Interviewer: The target is TomA0, from Burkholderiales: MRNQSVVEQPIAIDPSDRFVKVTRINPQGFVEFEFAIGTPELCVELMLPPTAFEEFCLAQKASRLDAFGNFVRH

The starting nanobody, numbered sequentially along its chain: QVQLVQSGGGLVQAGGSLRLSCAASVRISNANLMGWYRQAPGKQRELVADIFSSGIAFYADSGKGRFTISRDNAKNTVYLQMNRLKPEDTAVYYCHAMFASYDGGEAWGQGTQVTVSS

The two are predicted to dock like this:
């Protein structure tokens, strides 16, 4: 009996992949969002004022996820 | 209950322009983030552009340089100006708003079809 050798592609977690998903705007007007590096499933929750949020996204070169968890792409 | 009412879609030739409007039933000055999503047949809904109440705007790469989002708080309306339209811009376009609230308030418009013929 012969096992076919499976060429395992490692799960590619690329630390340059940065993801942001806006989850709500809180009563003080802060942007609440999830931020992830490598994979959108491993994220932390953060909050920032809108101007700081924009600066953060630019600085991280983060991809925006939409309300349905999808990447913002062309 | 917040309602977003959309207008301005339709059929247009490639290279043409459309302006989408989204009027809110409540003051949009309380809508801290408003924007536009689209869904093409067989594809997932995607963010096109959004704008914070501060005026800071984000554009997805697909429309960057061709689309402009704006908001007019006095008219309770957000606009998406779409120029140099391409057949791949064909989709149902949805207005979206997030409001500052303890419960994470948001609302969606009814959708408007944009069809770009070659």
């Amino acid at each position: 009996m012969r096992n076919q050798s499976v060429v395992e592609q490692p799960i590619a977690i690329d630390p340059s992949d940065r993801f942001v998903k806006v989850t709500r705007i809180n009563p003080q007007g802060f942007v609440e969002f999830e931020f992830a590096i490598g994979t959108p499933e491993l994220c932390v929750e953060l909050m920032l004022p809108p101007t700081a949020f924009e600066e953060f996204c630019l600085a991280q070169k983060a991809s925006r996820l939409d309300a349905f968890g999808n990447f913002v792409r062309h | 209950q917040v309602q977003l009412v959309q207008s301005g879609g339709g059929l247009v030739q490639a290279g043409g322009s459309l302006r989408l409007s989204c009027a809110a039933s409540v003051r949009i000055s309380n809508a801290n983030l408003m924007g536009w999503y689209r869904q093409a047949p067989g594809k997932q809904r995607e963010l096109v552009a959004d704008i914070f109440s501060s005026g800071i705007a984000f554009y997805a790469d697909s429309g960057k340089g061709r689309f402009t989002i704006s908001r007019d708080n006095a008219k309770n309306t957000v606009y998406l100006q779409m120029n140099r339209l391409k057949p791949e811009d064909t989709a149902v376009y949805y207005c979206h708003a997030m409001f500052a609230s303890y419960d994470g308030g948001e609302a969606w418009g009814q959708g408007t079809q944009v069809t770009v013929s070659s």

Designer: Every structure and every effect on binding described here comes from computation, not from an experiment.

Interviewer: The first mutant puts tyrosine in place of the binder's Ala31 in CDR1, asparagine in place of Phe58 in CDR2, and tyrosine and phenylalanine in place of Ser101 and Tyr102 in CDR3. Ala31 has no steady contact, Phe58 rests on target Arg64, and the CDR3 pair skims the region around target Pro27. Is this an improvement?

Designer: Yes, a large predicted improvement, and it becomes the parent. The pose shifts, and Tyr31 packs against target Ile25, Val31, Pro50 and Glu54, hydrogen bonding to that glutamate. Asn58 stays on Arg64, while 101 and 102 remain peripheral. Binder Tyr37 also gains target Phe68, and binder Phe52 gains Arg64. Tyrosine plausibly suits a greasy patch with a polar rim, but the four mutations share the credit.

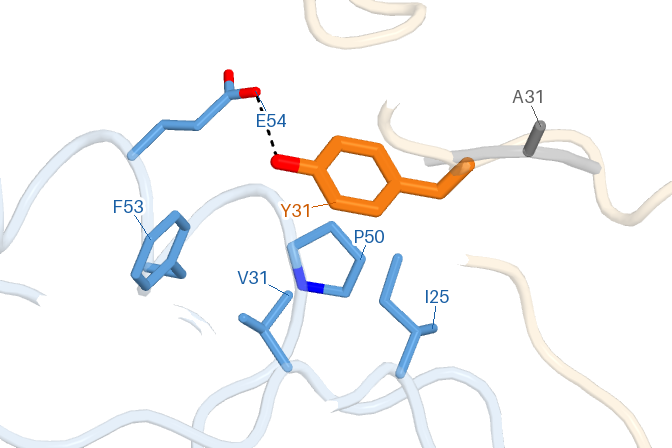
Tyrosine in place of Ala31 near target Ile25, Val31, Pro50 and Glu54, with the old side chain overlaid in gray, the new one orange and target residues blue. These views use one predicted model apiece and draw its polar contacts as dashes; the text goes by what most predictions agree on, which may be fewer bonds.

Interviewer: What's the binding outcome of valine in place of Met98 and tryptophan in place of Tyr101, both in CDR3? Met98 lies on target Val22 and Thr23, and Tyr101 grazes target Ile25 and Pro27.

Designer: A predicted improvement, so both carry forward. Val98 packs on target Arg24 and Ile25, while Trp101 stays marginal. Binder Lys64 gains a hydrogen bond to the backbone of target His74, and the backbone of binder Leu47 loses one to target Asp66. A compact hydrophobe may fit the target's strand better, though neither mutation is isolated.

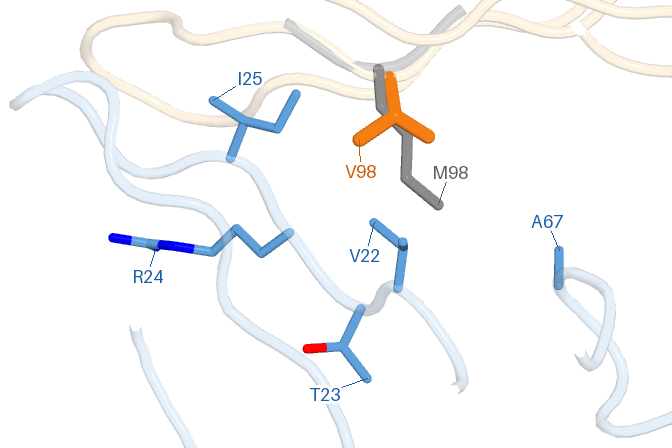
Valine in place of Met98, with target Val22, Thr23, Arg24 and Ile25.

Interviewer: Take phenylalanine in place of Ile56 in CDR2 and tryptophan in place of Ala100 in CDR3. The old residues touch target Glu54 and Ile25, respectively. Favourable or unfavourable?

Designer: Strongly unfavourable in the prediction, so the parent stays. Phe56 adds target Cys57 and Leu58, and Trp100 adds Asn26 and Pro27. However, binder Tyr31 loses its packing on Glu54, and Phe52 loses target Val22 and Arg64. The extra bulk may lever the central aromatics out of position.

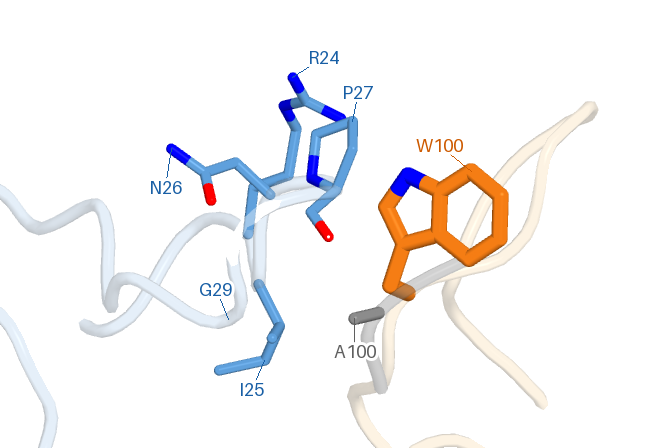
Tryptophan in place of Ala100, with target Ile25, Asn26 and Pro27.

Interviewer: Sort isoleucine in place of Phe102, which has no steady target contact here: stronger binder, weaker binder or no change?

Designer: No change is predicted, and it isn't kept. Ile102 only brushes target Pro27, and binder Leu33 picks up target Val22. Position 102 seems too peripheral for this swap to matter.

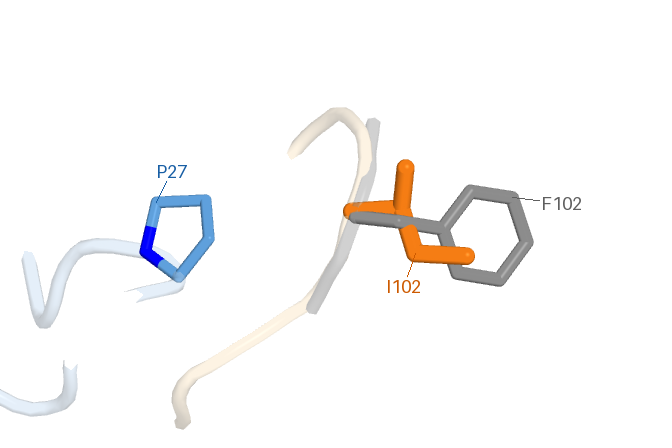
Isoleucine in place of Phe102, with target Pro27.

Interviewer: Asn58 only just reaches target Arg64, Val72 and His74. Give a verdict on glutamine in its place: tighter, looser or the same?

Designer: Tighter, as modelled, making this the parent. Gln58 packs against Arg64 and Val72, and the hydrogen bond to the His74 backbone now comes from binder Asp61 instead of Lys64. The extra methylene probably supplies reach, while the amide suits the charged surroundings.

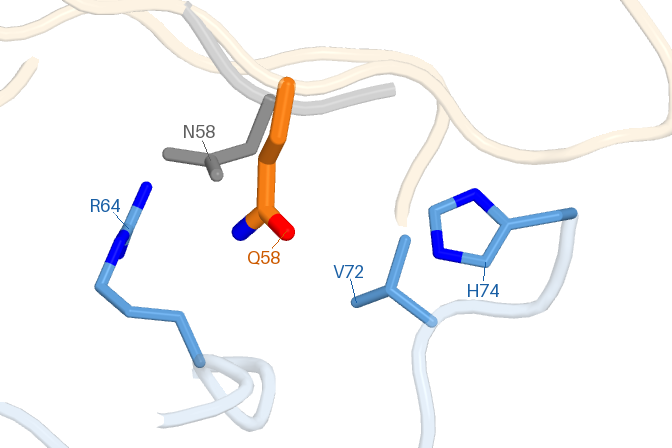
Glutamine in place of Asn58, with target Arg64, Val72 and His74.

Interviewer: Next door, Tyr59 lightly touches target Val72 and Arg73. Does phenylalanine in its place improve on the parent?

Designer: No, it's predicted to be a big step backward, so tyrosine stays. Phe59 makes the same faint contacts, but Asp61 loses its bond to target His74. The hydroxyl may help position this stretch of the binder; its direct contacts don't explain the loss.

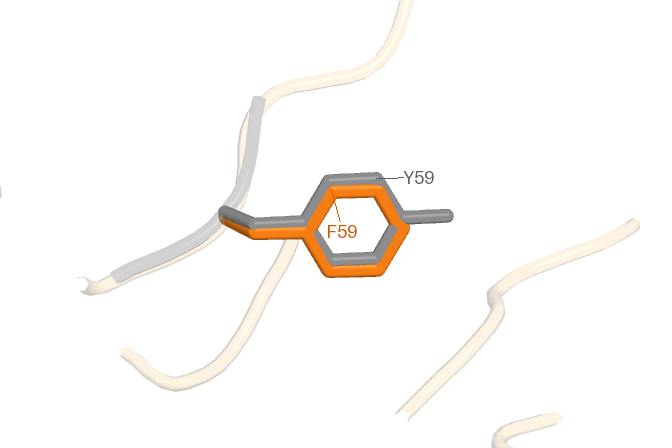
Phenylalanine in place of Tyr59, with no target residue close enough to draw.

Interviewer: What happens to binding with glutamate in place of Val98, which sits against target Arg24 and Ile25?

Designer: A large predicted reduction, and it's dropped. The model cannot place this binder reliably, so new contacts are unknown. Arg24 might look like a salt bridge partner, but the site probably wants nonpolar packing, and burying a carboxylate beside Ile25 would be costly.

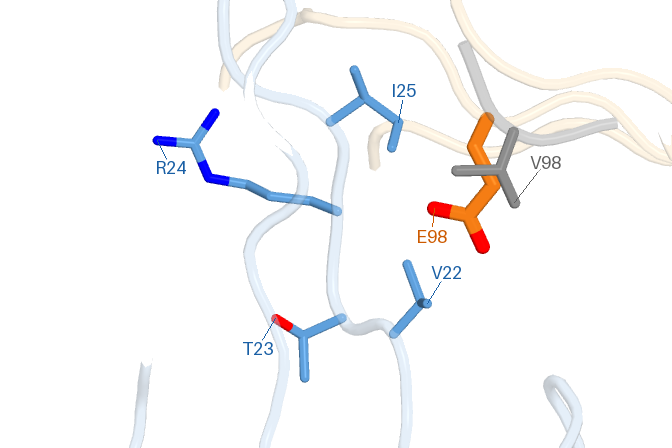
Glutamate in place of Val98, with target Val22, Arg24 and Ile25.

Interviewer: Now valine in place of Tyr31, asparagine in place of Asp50 in CDR2, and tyrosine in place of Phe102. Tyr31 covers the target patch from Ile25 to Glu54, Asp50 forms a salt bridge with target Arg64, and Phe102 grazes Pro27. Is that favourable?

Designer: It's computed to be very unfavourable, with no dependable pose, and the parent stands. Valine lacks tyrosine's reach and hydroxyl, and asparagine lacks the charge for a salt bridge. Either loss could be responsible.

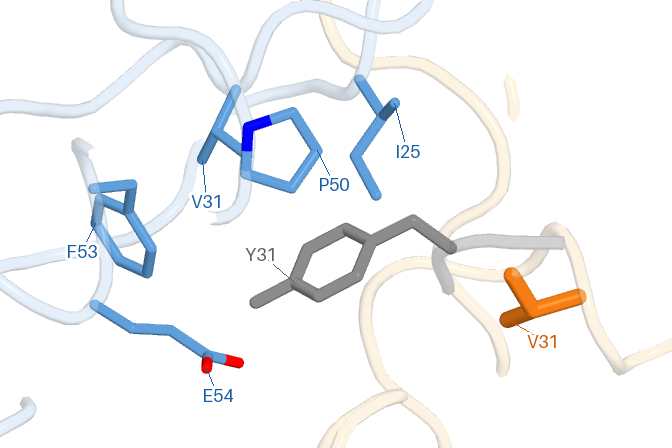
Valine in place of Tyr31, overlaid on the parent's pose near target Ile25, Val31, Pro50 and Glu54.

Interviewer: Consider aspartate in place of Asn30, alanine in place of Tyr31, phenylalanine in place of Gln58 and methionine in place of Val98. Asn30 has no steady partner, while the others hold the target's Glu54 patch, Arg64 and Val72, and Arg24 and Ile25, respectively. Stronger, weaker or unchanged?

Designer: A much weaker binder by prediction, with uncertain placement, so nothing is kept. Three mutations restore starting residues, probably undoing earlier gains, but their effects can't be separated from that of Asp30.

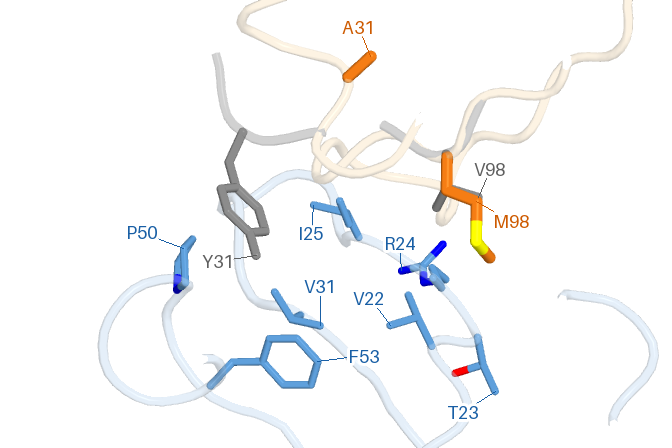
Alanine in place of Tyr31 and methionine in place of Val98, overlaid on the parent's pose near target Arg24, Ile25, Val31 and Pro50.

Interviewer: What's the verdict on phenylalanine in place of Gln58, methionine in place of Val98 and arginine in place of Phe102? Gln58 touches target Arg64 and Val72, Val98 touches Arg24 and Ile25, and Phe102 skims Pro27.

Designer: Much looser in the model, and not adopted. No trustworthy pose emerges even with Tyr31 present, so that tyrosine appears insufficient alone. The reversions, the added charge or both may be to blame.

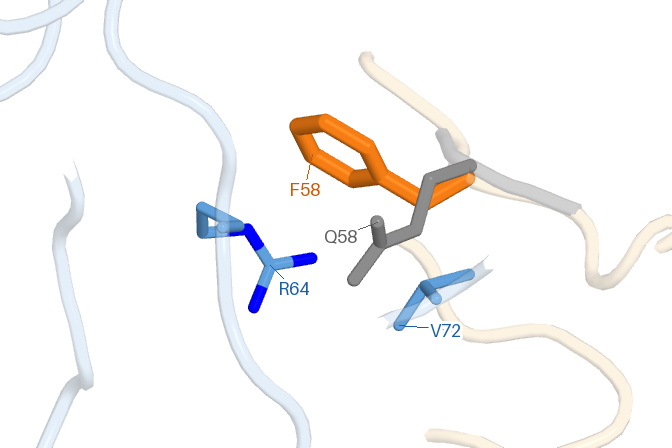
Phenylalanine in place of Gln58, overlaid on the parent's pose near target Arg64 and Val72.

Interviewer: Is asparagine in place of Tyr31 an improvement? The tyrosine packs on target Ile25, Val31, Pro50 and Glu54, and hydrogen bonds to Glu54.

Designer: No, a major predicted setback, with no settled pose, so Tyr31 remains. This single mutation shows how much the parent depends on it. Asparagine can hydrogen bond, but is probably too short and polar to cover the patch and reach Glu54.

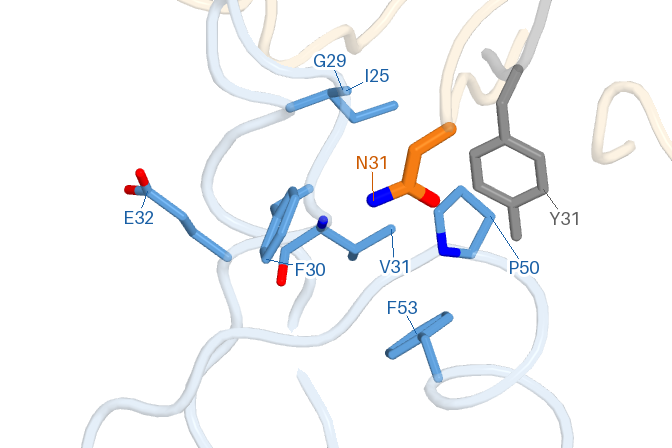
Asparagine in place of Tyr31, overlaid on the parent's pose near target Ile25, Val31, Pro50 and Phe53.

Interviewer: What comes of glutamate in place of Leu33 in CDR1 and asparagine in place of Ala100? Leu33 brushes target Arg64, and Ala100 rests on target Ile25.

Designer: A steep predicted reduction, and both are discarded. The binder's placement is unresolved, so any pairing with Arg64 is speculation. Both mutations bring polar groups near the target's hydrophobic strand, where they may shed water without compensation.

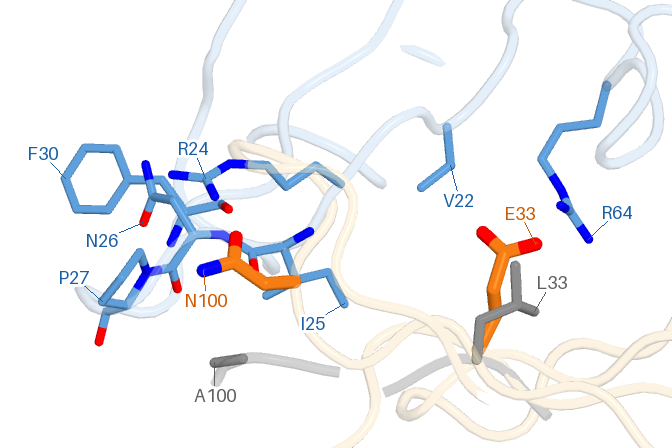
Glutamate in place of Leu33 and asparagine in place of Ala100, overlaid on the parent's pose near target Val22, Ile25, Pro27 and Arg64.

Interviewer: Take asparagine in place of Asp50, tryptophan in place of Phe52, phenylalanine in place of Tyr59 and leucine in place of Val98. Asp50 pairs with target Arg64, Phe52 packs on Val22, Phe53 and Arg64, Tyr59 skims Val72 and Arg73, and Val98 meets Arg24 and Ile25. Favourable or not?

Designer: Highly unfavourable as computed, without a reliable pose, and the parent is unchanged. Phe59 is already costly alone, so the result says little about the others, although lost charge and crowding could add to it.

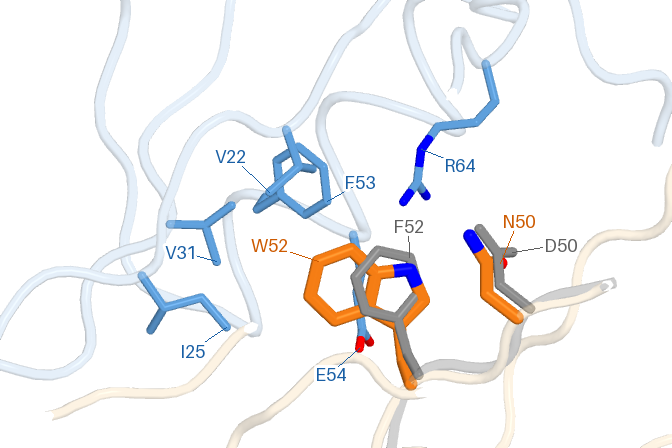
Tryptophan in place of Phe52 and asparagine in place of Asp50, with target Val22, Phe53 and Arg64.

Interviewer: How would you sort arginine in place of Ile56, aspartate in place of His96 and serine in place of Phe99? Ile56 lies on target Glu54, while the two CDR3 residues graze target Ala67 and Ile25, respectively.

Designer: A far weaker predicted binder, so it's set aside. The docking is too uncertain to show whether Arg56 finds Glu54. His96 and Phe99 might support the shape of CDR3, but the contacts don't identify a cause.

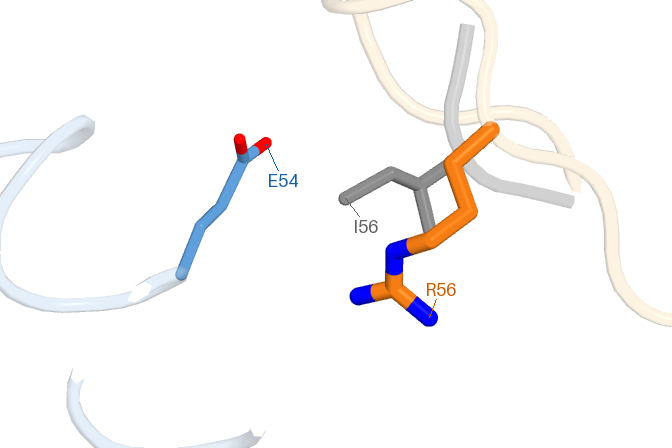
Arginine in place of Ile56, overlaid on the parent's pose near target Glu54.

Interviewer: Now glycine in place of Asn30, leucine in place of Ile56 and isoleucine in place of Phe102. Asn30 has no steady contact, Ile56 touches target Glu54, and Phe102 skims Pro27. Tighter, looser or the same?

Designer: Predicted tighter, and this becomes the parent. The three positions keep the same contacts, while binder Ala100 gains packing on target Pro27. Ile102 looks neutral alone in an earlier parent, so glycine's flexibility or leucine's shape may be helping, though the contacts can't say which.

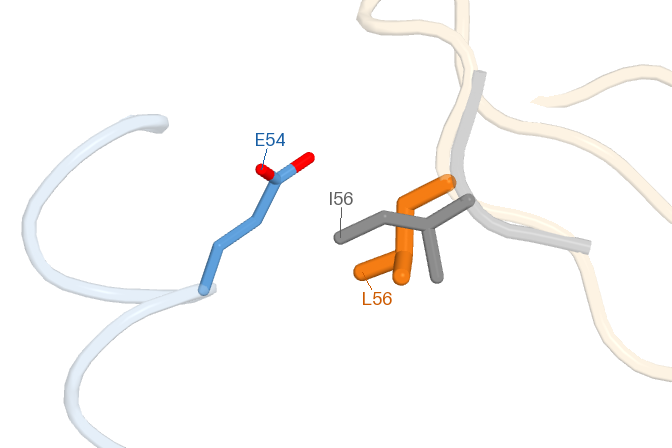
Leucine in place of Ile56, with target Glu54.

Interviewer: Does it improve things to put aspartate in place of Leu33, glutamine in place of Leu56, tryptophan in place of Gln58 and glutamine in place of Val98? Leu33 brushes target Ile25 and Arg64, Leu56 meets Glu54, Gln58 meets Arg64 and Val72, and Val98 meets Arg24 and Ile25.

Designer: No, the prediction is a long step backward with no credible pose, and the parent holds. Three hydrophobic side chains turn polar while 58 grows bulky. Lost nonpolar packing is a plausible cause, but no single mutation can be blamed.

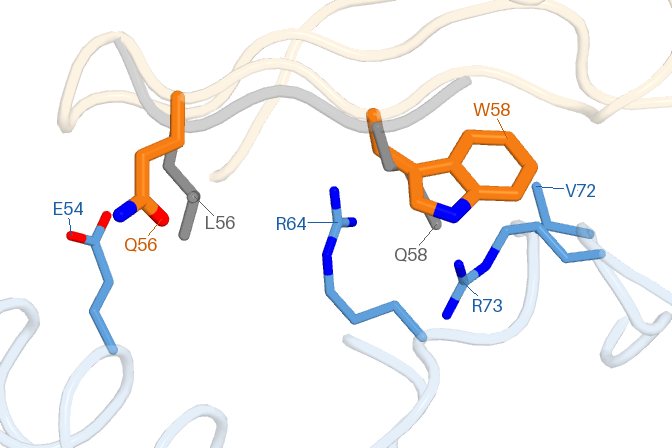
Tryptophan in place of Gln58 and glutamine in place of Leu56, overlaid on the parent's pose near target Glu54, Arg64 and Val72.

Interviewer: What's the outcome of isoleucine in place of Tyr31, tryptophan in place of Asp50 and tyrosine in place of Phe52? Tyr31 engages target Val31, Pro50 and Glu54, Asp50 pairs with Arg64, and Phe52 packs on Val22, Phe53 and Arg64.

Designer: A large predicted reduction, with the pose in doubt, so none is retained. Removing both the Glu54 hydrogen bond donor and the Arg64 charge partner probably costs more than hydrophobic replacements can repay. Tyr52's own effect is unknown.

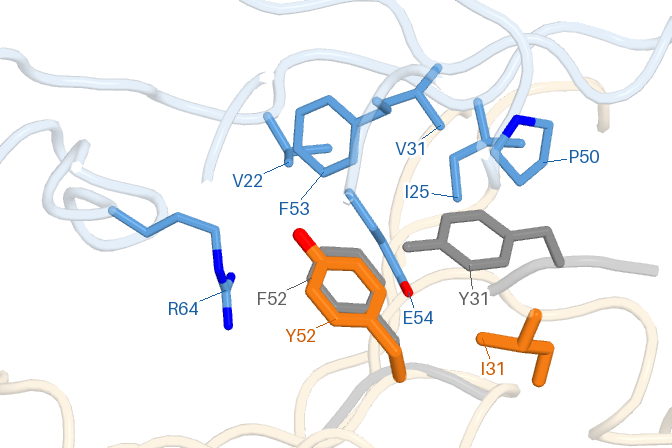
Tyrosine in place of Phe52 and isoleucine in place of Tyr31, overlaid on the parent's pose near target Val22, Val31, Phe53 and Glu54.

Interviewer: Which design comes out best overall?

Designer: The one carrying Gly30, Tyr31, Leu56, Gln58, Val98, Trp101 and Ile102. It has a confidently modelled interface and is predicted to bind far better than the start: QVQLVQSGGGLVQAGGSLRLSCAASVRISGYNLMGWYRQAPGKQRELVADIFSSGLAQYADSGKGRFTISRDNAKNTVYLQMNRLKPEDTAVYYCHAVFAWIDGGEAWGQGTQVTVSS

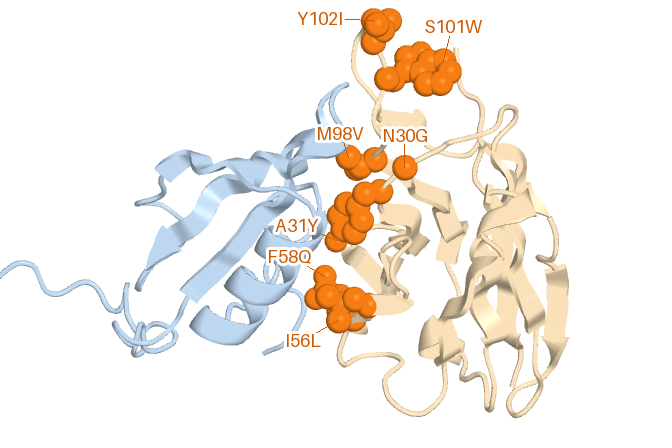
The final complex, with the target pale blue, the binder pale orange and side chains that differ from the start as orange spheres.

Interviewer: What does this target want from a binder?

Designer: The predictions favour tyrosine at binder position 31, covering target Val31 and Pro50 and bonding to Glu54, with Ser54 and Leu56 also meeting that glutamate. They favour glutamine at 58 against target Arg64 and Val72, and small nonpolar residues at 98 and 100 along target Arg24 to Pro27. The best designs all keep Asp50 paired with Arg64 and Phe52 against target Val22 and Phe53, though neither is varied alone.

The framework contributes too: binder Tyr37, Arg45, Leu47 and Trp108 meet the target loop from Asp66 to Val72, and Asp61 bonds to the His74 backbone. Position 102 accepts either phenylalanine or isoleucine.

The clearest things to avoid are shrinking Tyr31, putting a negative charge at 98 and removing the Tyr59 hydroxyl. On evidence from combined mutations only, the predictions also discourage acidic residues at 33 and large aromatics at 56 and 100.